Researcher: A methionine lies on a strand of our target, a flavoprotein from Bacteroidales, beside a helix bearing glutamates and alanines. The binder is an 84-residue minibinder.

The target sequence is: MDGEHKQSNGLYDRLSRYDADEGVVIAYGSMYGNTEQMAEAIAAELSAQGIKNIVMHNVSKSHPSYIIADIFRYKGLIIGSPTYSNQIYPEIESLLSKILVRELKGRYLGYFGSFTWAGAAVKRLAEFAEKSKFELVGDPVEMKQAMTELNYVQSENLARAMSDRLKKDR

The starting binder is: DEEAYERFRRALKEVARRHPGQPEARRAKRLVPRLLLRPRGRGSGNSRSIGFEPEALERHFRRHPEEARLVERFFGRRFLRAFR

Folding the sequences together gives this model.
């Protein structure tokens, strides 16, 4: 796998997409547990929808090389971040940069975030979604502070949209 | 192993189908997958995935009887014993 990255960005990205397994990586940053709670709700609904390969990475606890490896292995990617100091969580920003540098293509993307005063995380994730050219699924979820019942419904809807898109490739 | 996963998946879908909109059914549906989120090991970057470990589930429910009652109400008694 490693020795073939550099030949042609478009060709290798298409081949990588065709070889990727059905599954979802949920990569999230968490300070107080709120984004982790939403990540777990998304995983729960993906599992209920019959997605077998669901991998969760807390970006503060997982080494970046393992997160990237799973992102290359699975077709679905859901990224979640709190807002920290009016910015996206630093480890999530670093991950976004690593994804973009590798010019990965052909992934299905969902994202979510939290804020207290301003939704900087979701705004930055929207910019990443545009730059990555991944296919966006569902509506992004934005929660103020803690999860409400509406946020649970929204996270379930995001998970179902991802599941539906993955199933079309079966 | 694969059969246990399919029974689990069907149970989740059945709870959602039988009890649409009930908050307690949603709590039970959300609780069970969290209990199945298992570490993949240190060499996996501390990631978690869905894993089925019947003894761990039984130990958890023994320590948390309120959660056991909630799950029994919507998933049945056999689920508490981790799908024989």

How does it sit?

Modeller: All structures and outcomes here are computed rather than measured, so they may be mistaken. The binder's first helix lies near target K52, and its second faces target E149 and E156. Its strands meet that methionine, M56, and the loop between them reaches target H57, K61 and S62.

Researcher: If G45A were made in that loop, would you call the result a stronger or weaker binder?

Modeller: Much weaker, by prediction. Binder G45 makes a backbone hydrogen bond to target S62, and the alanine variant has no reliable pose. Glycine can adopt backbone angles that alanine resists, which this loop may need. The starting design stays.

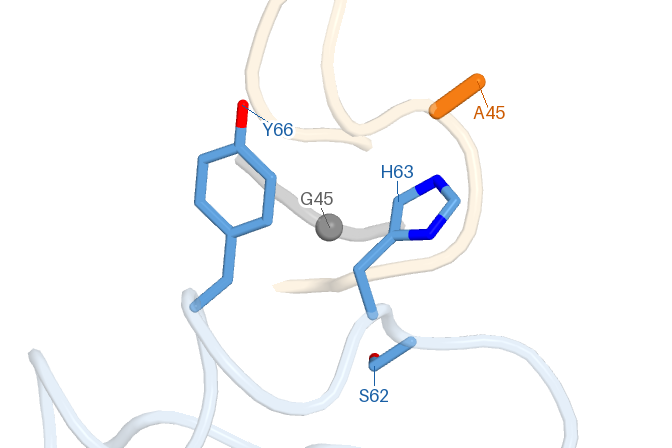
G45A is overlaid on the earlier pose near target S62, H63 and Y66, with the old side chain gray, the new one orange and target residues blue. Dashes in these pictures mark polar contacts in a single prediction; the discussion ignores those that don't recur across predictions.

Researcher: How do Y5F in the first helix and S44R in the loop together alter the interaction?

Modeller: The predicted interaction is enhanced. Binder Y5 hydrogen-bonds to the backbone of target I51 and rests against K52, whereas F5 only grazes target S47. Binder S44 brushes target H57 and Y66, and R44 just Y66. The pose shifts, binder E2 and E6 lose their salt bridges to target K52, and binder R9 gains a hydrogen bond to the backbone of target A48. Neither mutation can be credited alone, and both carry forward.

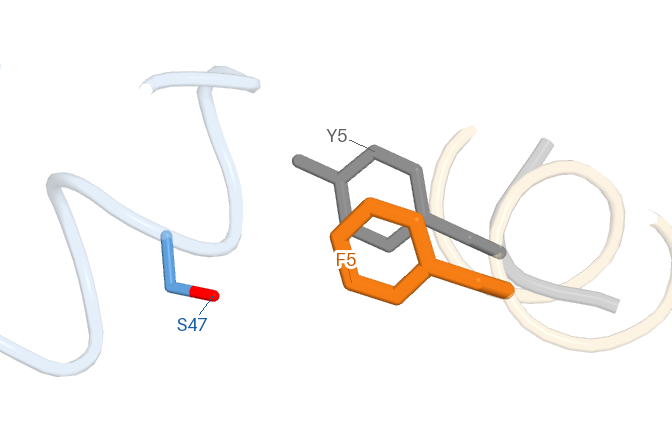
Y5F is shown near target S47, with the old binder overlaid on the new pose.

Researcher: Is S47Q, in the binder's loop, predicted to strengthen or weaken binding?

Modeller: It is predicted to weaken it. The serine sits against target H57, and glutamine touches both H57 and V55. However, binder P39 leaves target M56, and binder R42 loses target V55 and its salt bridge to D70. The longer side chain may displace its neighbours, so serine stays.

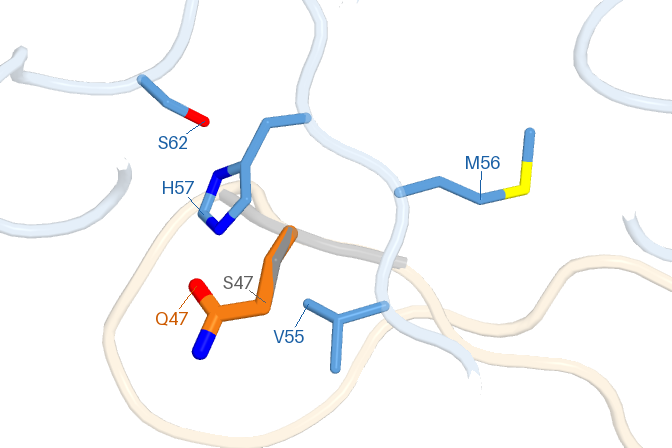
S47Q is shown with target V55, M56, H57 and S62.

Researcher: Should I expect L37I, in the binder's first strand, to leave binding intact or change it?

Modeller: Expect a change for the better. Leucine lies against target A44, S47 and A48, while isoleucine moves to E40 and M56, where binder P39 loses its contacts. Binder E2 regains its salt bridge to target K52. Isoleucine branches close to the backbone and generally favors strands, which may explain the gain. It joins the best design so far.

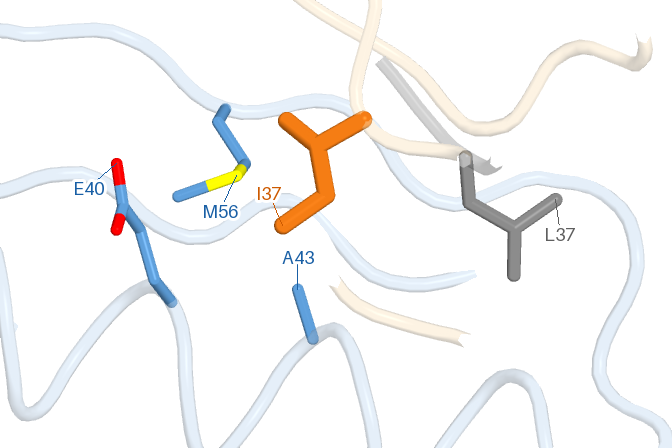
L37I is shown with target E40, A43 and M56, with the old binder overlaid on the new pose.

Researcher: Would R48Q, in the second strand, hurt how this binder sticks?

Modeller: Yes, it's predicted to hurt badly. Binder R48 forms salt bridges with target E36 and E40, hydrogen-bonds to Y28 and lies against M56. Glutamine keeps only the backbone hydrogen bond to M56. This acidic patch appears to need a long, positive side chain, and arginine stays.

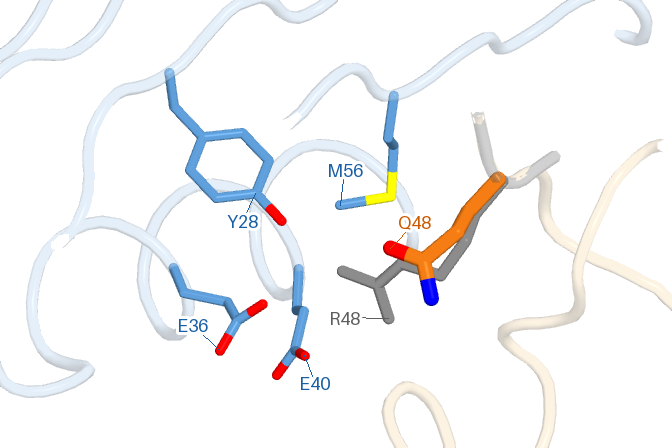
R48Q is shown with target Y28, E36, E40 and M56.

Researcher: With R26Q in the second helix, would the binder be stronger or weaker?

Modeller: Neither; predicted binding is comparable to before. Binder R26 pairs with target E149, and glutamine makes no lasting contact. That salt bridge seems to add little in this pose, perhaps because water competes for it. The mutation is not kept.

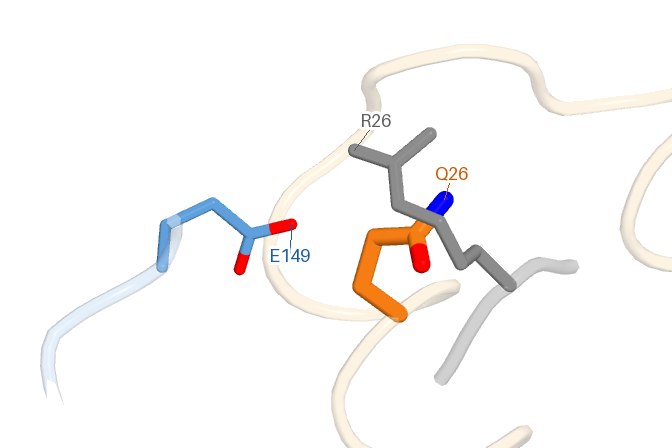
R26Q is shown with target E149.

Researcher: What do R44N and S47V, both in the binder's loop, do to the interaction?

Modeller: It is greatly diminished in the prediction. Binder R44 sits near the like charge of target R73, and asparagine has no stable contact. Valine touches target H57 as serine does, but binder G45 and N46 lose their hydrogen bonds to target S62 and K61. The loop's shape probably suffers, though either mutation could be responsible. Both are dropped.

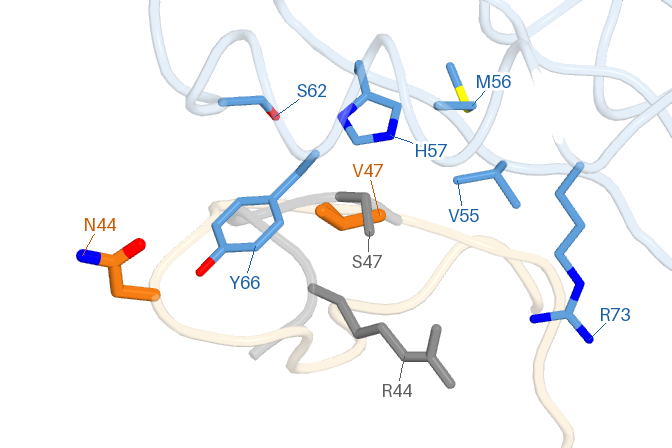
S47V and R44N are shown with target V55, M56, H57, S62, Y66 and R73.

Researcher: Does the prediction have P33V, in the second helix, strengthening or weakening binding?

Modeller: Strengthening it. Both proline and valine rest on target A44. Binder I37 moves from target E40 and M56 to A44 and S47, and binder R9 gains a hydrogen bond to the backbone of target Q49. Valine restores the backbone NH that proline lacks, so it may steady the helix while staying nonpolar against the alanine. It carries forward.

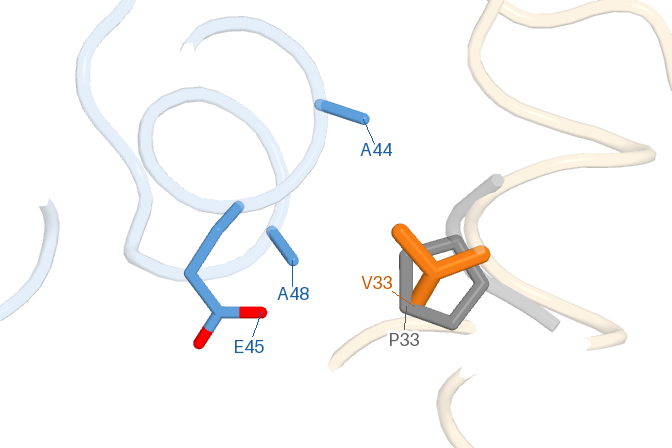
P33V is shown with target A44, E45 and A48, with the old binder overlaid on the new pose.

Researcher: Would R30N, in the same helix, leave binding intact?

Modeller: No, it is predicted to change it, much for the worse. Binder R30 forms salt bridges with target E149 and E156 and lies against Y152. Asparagine has only a hydrogen bond to Y152. The binder's first helix gains contacts, but its I37 comes off target A44 and S47. The cost could lie in the lost charge or in how asparagine seats the helix. The mutation is dropped.

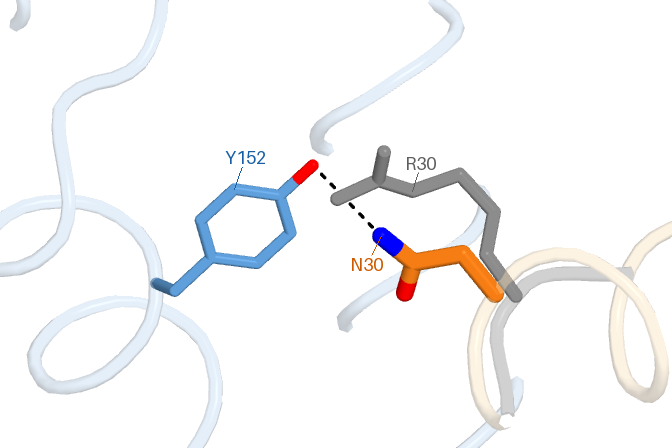
R30N is shown with target Y152, with the old binder overlaid on the new pose.

Researcher: Would E6Q, in the first helix, hurt binding?

Modeller: No, the prediction suggests no real effect. Binder E6 only skims target K52 in this design, and glutamine has no persistent contact, so there seems little to lose. The best design so far is unchanged.

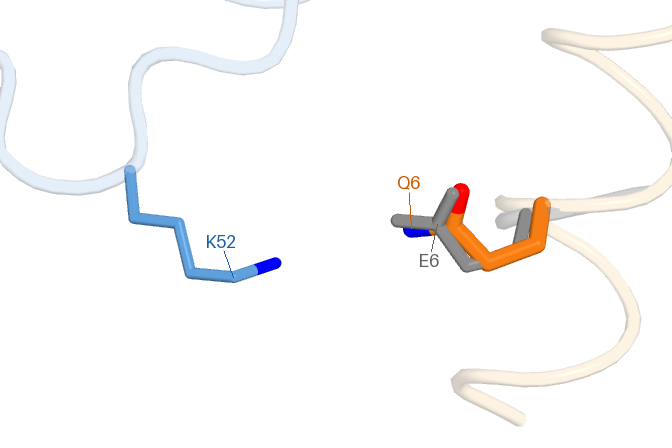
E6Q is shown with target K52.

Researcher: If R30G were made, would you call the binder stronger or weaker?

Modeller: Stronger, as modelled. Glycine gives up the arginine's contacts with target E149, Y152 and E156, apart from a faint touch on E156. In exchange, binder R27 settles against target E149, and binder R34 forms a salt bridge with E156. Removing the side chain may let these neighbours move in, which asparagine does not achieve. Lost charge alone therefore cannot explain R30N. Glycine carries forward.

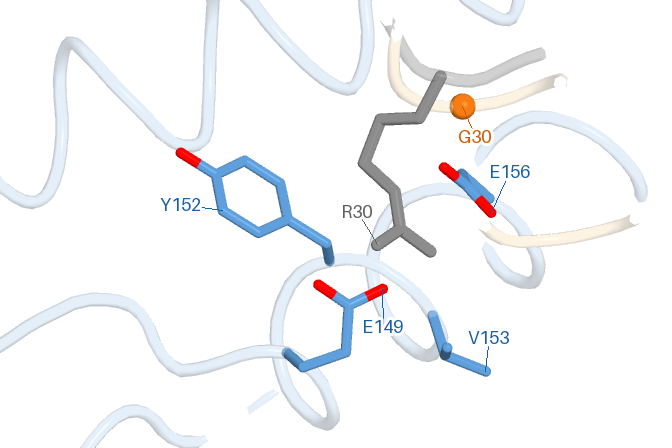
R30G is shown with target E149, Y152, V153 and E156.

Researcher: How does R34S, a turn along that helix, alter the interaction?

Modeller: The predicted interaction is sharply diminished. Binder R34 lies across target A41 and Y152 and pairs with E156, while serine holds on to none of them. Binder R27 and V33 also lose target E149 and A48, respectively. Arginine's reach and charge both seem useful here, and it stays.

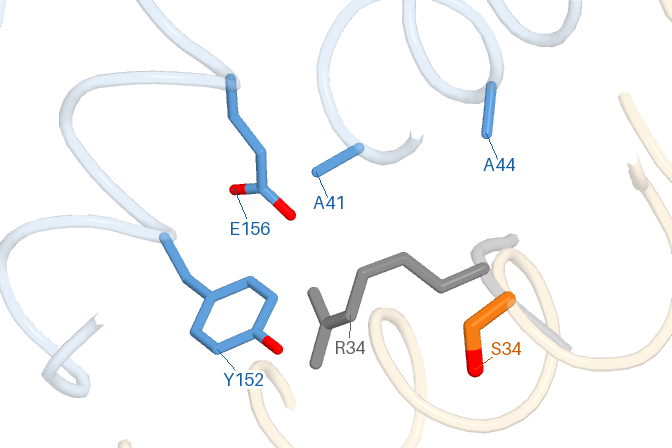
R34S is shown with target A41, A44, Y152 and E156.

Researcher: Are F5Y and R48V together predicted to strengthen or weaken binding?

Modeller: To weaken it greatly. Binder F5 hardly meets target S47, while tyrosine hydrogen-bonds to the backbones of target S47 and G50. Valine loses the arginine's bonds to target Y28, E36 and E40, and its backbone pairs with I54 instead of M56. The pose shifts. The effects cannot be separated, although R48Q suggests that losing the arginine could suffice. Neither is kept.

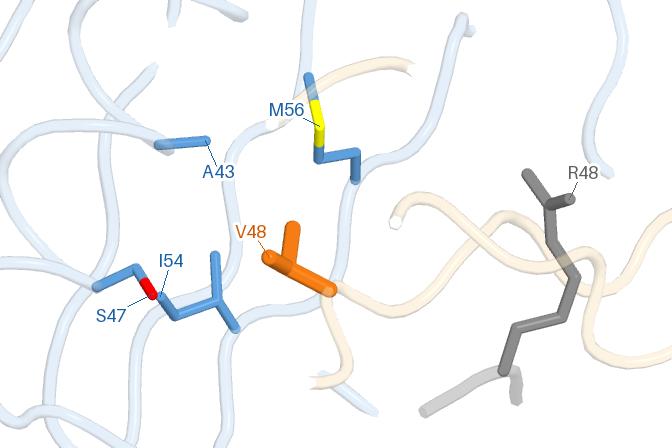
R48V is shown with target A43, S47, I54 and M56, with the old binder overlaid on the new pose.

Researcher: Should I expect S47M in the binder's loop to leave binding intact or change it?

Modeller: Expect a large change for the worse. Methionine trades serine's contact with target H57 for V55 and D70. The pose shifts, and the binder's second helix loses contacts with target A48, E149 and V153. As with glutamine, a longer side chain seems to find new partners at its neighbours' expense. Serine stays.

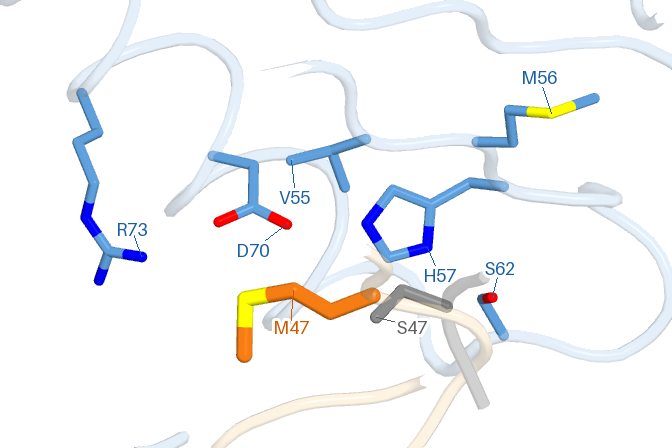
S47M is shown with target V55, M56, H57, S62, D70 and R73.

Researcher: Would R26K in the second helix, with R44T in the loop, hurt binding?

Modeller: Yes, they're predicted to hurt a great deal. In the best design so far, binder R26 has new partners. It lies on target V153, hydrogen-bonds to that residue's backbone and to N157, and pairs with E156, despite the nearby positive R160. Lysine merely brushes target E149 and E156. Binder R44 rests on target Y66, while threonine only grazes Y66 and H57, and the pose shifts. Lysine may be unable to copy arginine's spread of hydrogen bonds, but this trial doesn't isolate it. Both are dropped.

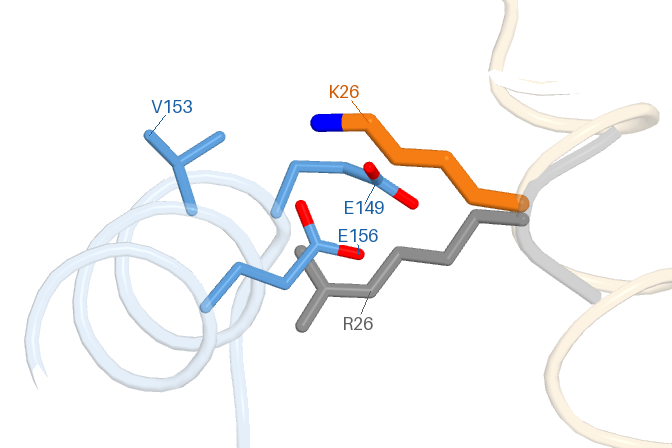
R26K is shown with target E149, V153 and E156, with the old binder overlaid on the new pose.

Researcher: Would R26F alone make a stronger or weaker binder?

Modeller: A far weaker one, by prediction. The ring lies against target T148, E149 and Y152, but cannot make the arginine's polar bonds to V153, E156 and N157. The pose shifts, and binder R27, V33 and R34 all lose contacts. The contrast with R26Q suggests that the arginine matters once it has these partners. It stays.

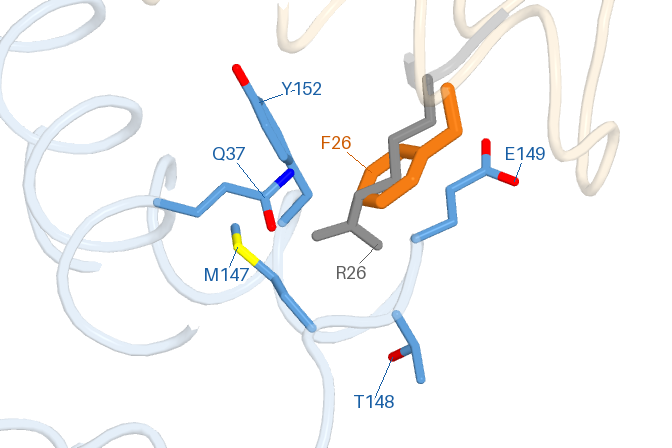
R26F is shown with target Q37, M147, T148, E149 and Y152, with the old binder overlaid on the new pose.

Researcher: How does R26Y alter the interaction?

Modeller: The modelled interaction is heavily diminished. Tyrosine rests on target E149 and Y152, and its hydroxyl replaces none of the arginine's hydrogen bonds. The pose again shifts, and binder K29 picks up target E156, apparently without making up the loss. The mutation is not kept.

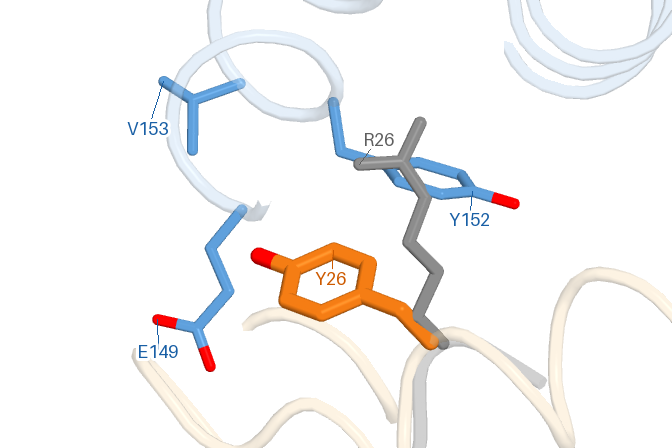
R26Y is shown with target E149, Y152 and V153, with the old binder overlaid on the new pose.

Researcher: Is R34Y predicted to strengthen or weaken binding?

Modeller: To weaken it severely. The variant has no dependable pose, so there are no new contacts to compare with the arginine's on target A41, Y152 and E156. Tyrosine, like serine, lacks a positive charge for E156, which may be their shared problem. Arginine stays.

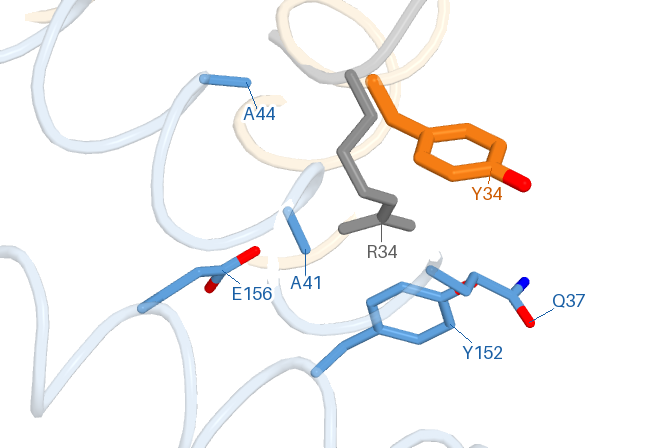
R34Y is overlaid on the earlier pose near target Q37, A41, A44, Y152 and E156.

Researcher: Which design is best overall?

Modeller: The one carrying Y5F, R30G, P33V, L37I and S44R. It is predicted to bind far better than the start, with a confidently modelled interface.

Its sequence is: DEEAFERFRRALKEVARRHPGQPEARRAKGLVVRLLIRPRGRGRGNSRSIGFEPEALERHFRRHPEEARLVERFFGRRFLRAFR

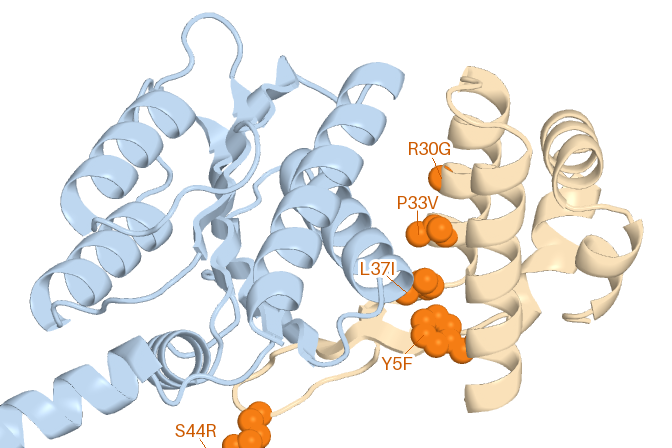
The whole final complex shows the target in pale blue, the binder in pale orange and the side chains that differ from the start as orange spheres.

Researcher: So what does this target want from a binder?

Modeller: The predictions favor arginines at two acidic patches. Binder R48 serves target Y28, E36 and E40 while pairing its backbone with M56. Binder R26 and R34 converge on target E156, with glycine at binder position 30 apparently leaving them room. Between the patches, target A44 and A48 suit the branched, nonpolar V33 and I37 of the binder. In the binder's loop, the predictions favor G45 bonding to target S62 and a small serine at 47 against target H57, while binder E6 matters little.

They argue against alanine at binder position 45, long side chains at 47, asparagine at 30, aromatic rings at 26 or 34, and giving up the positive charge at 34 or 48.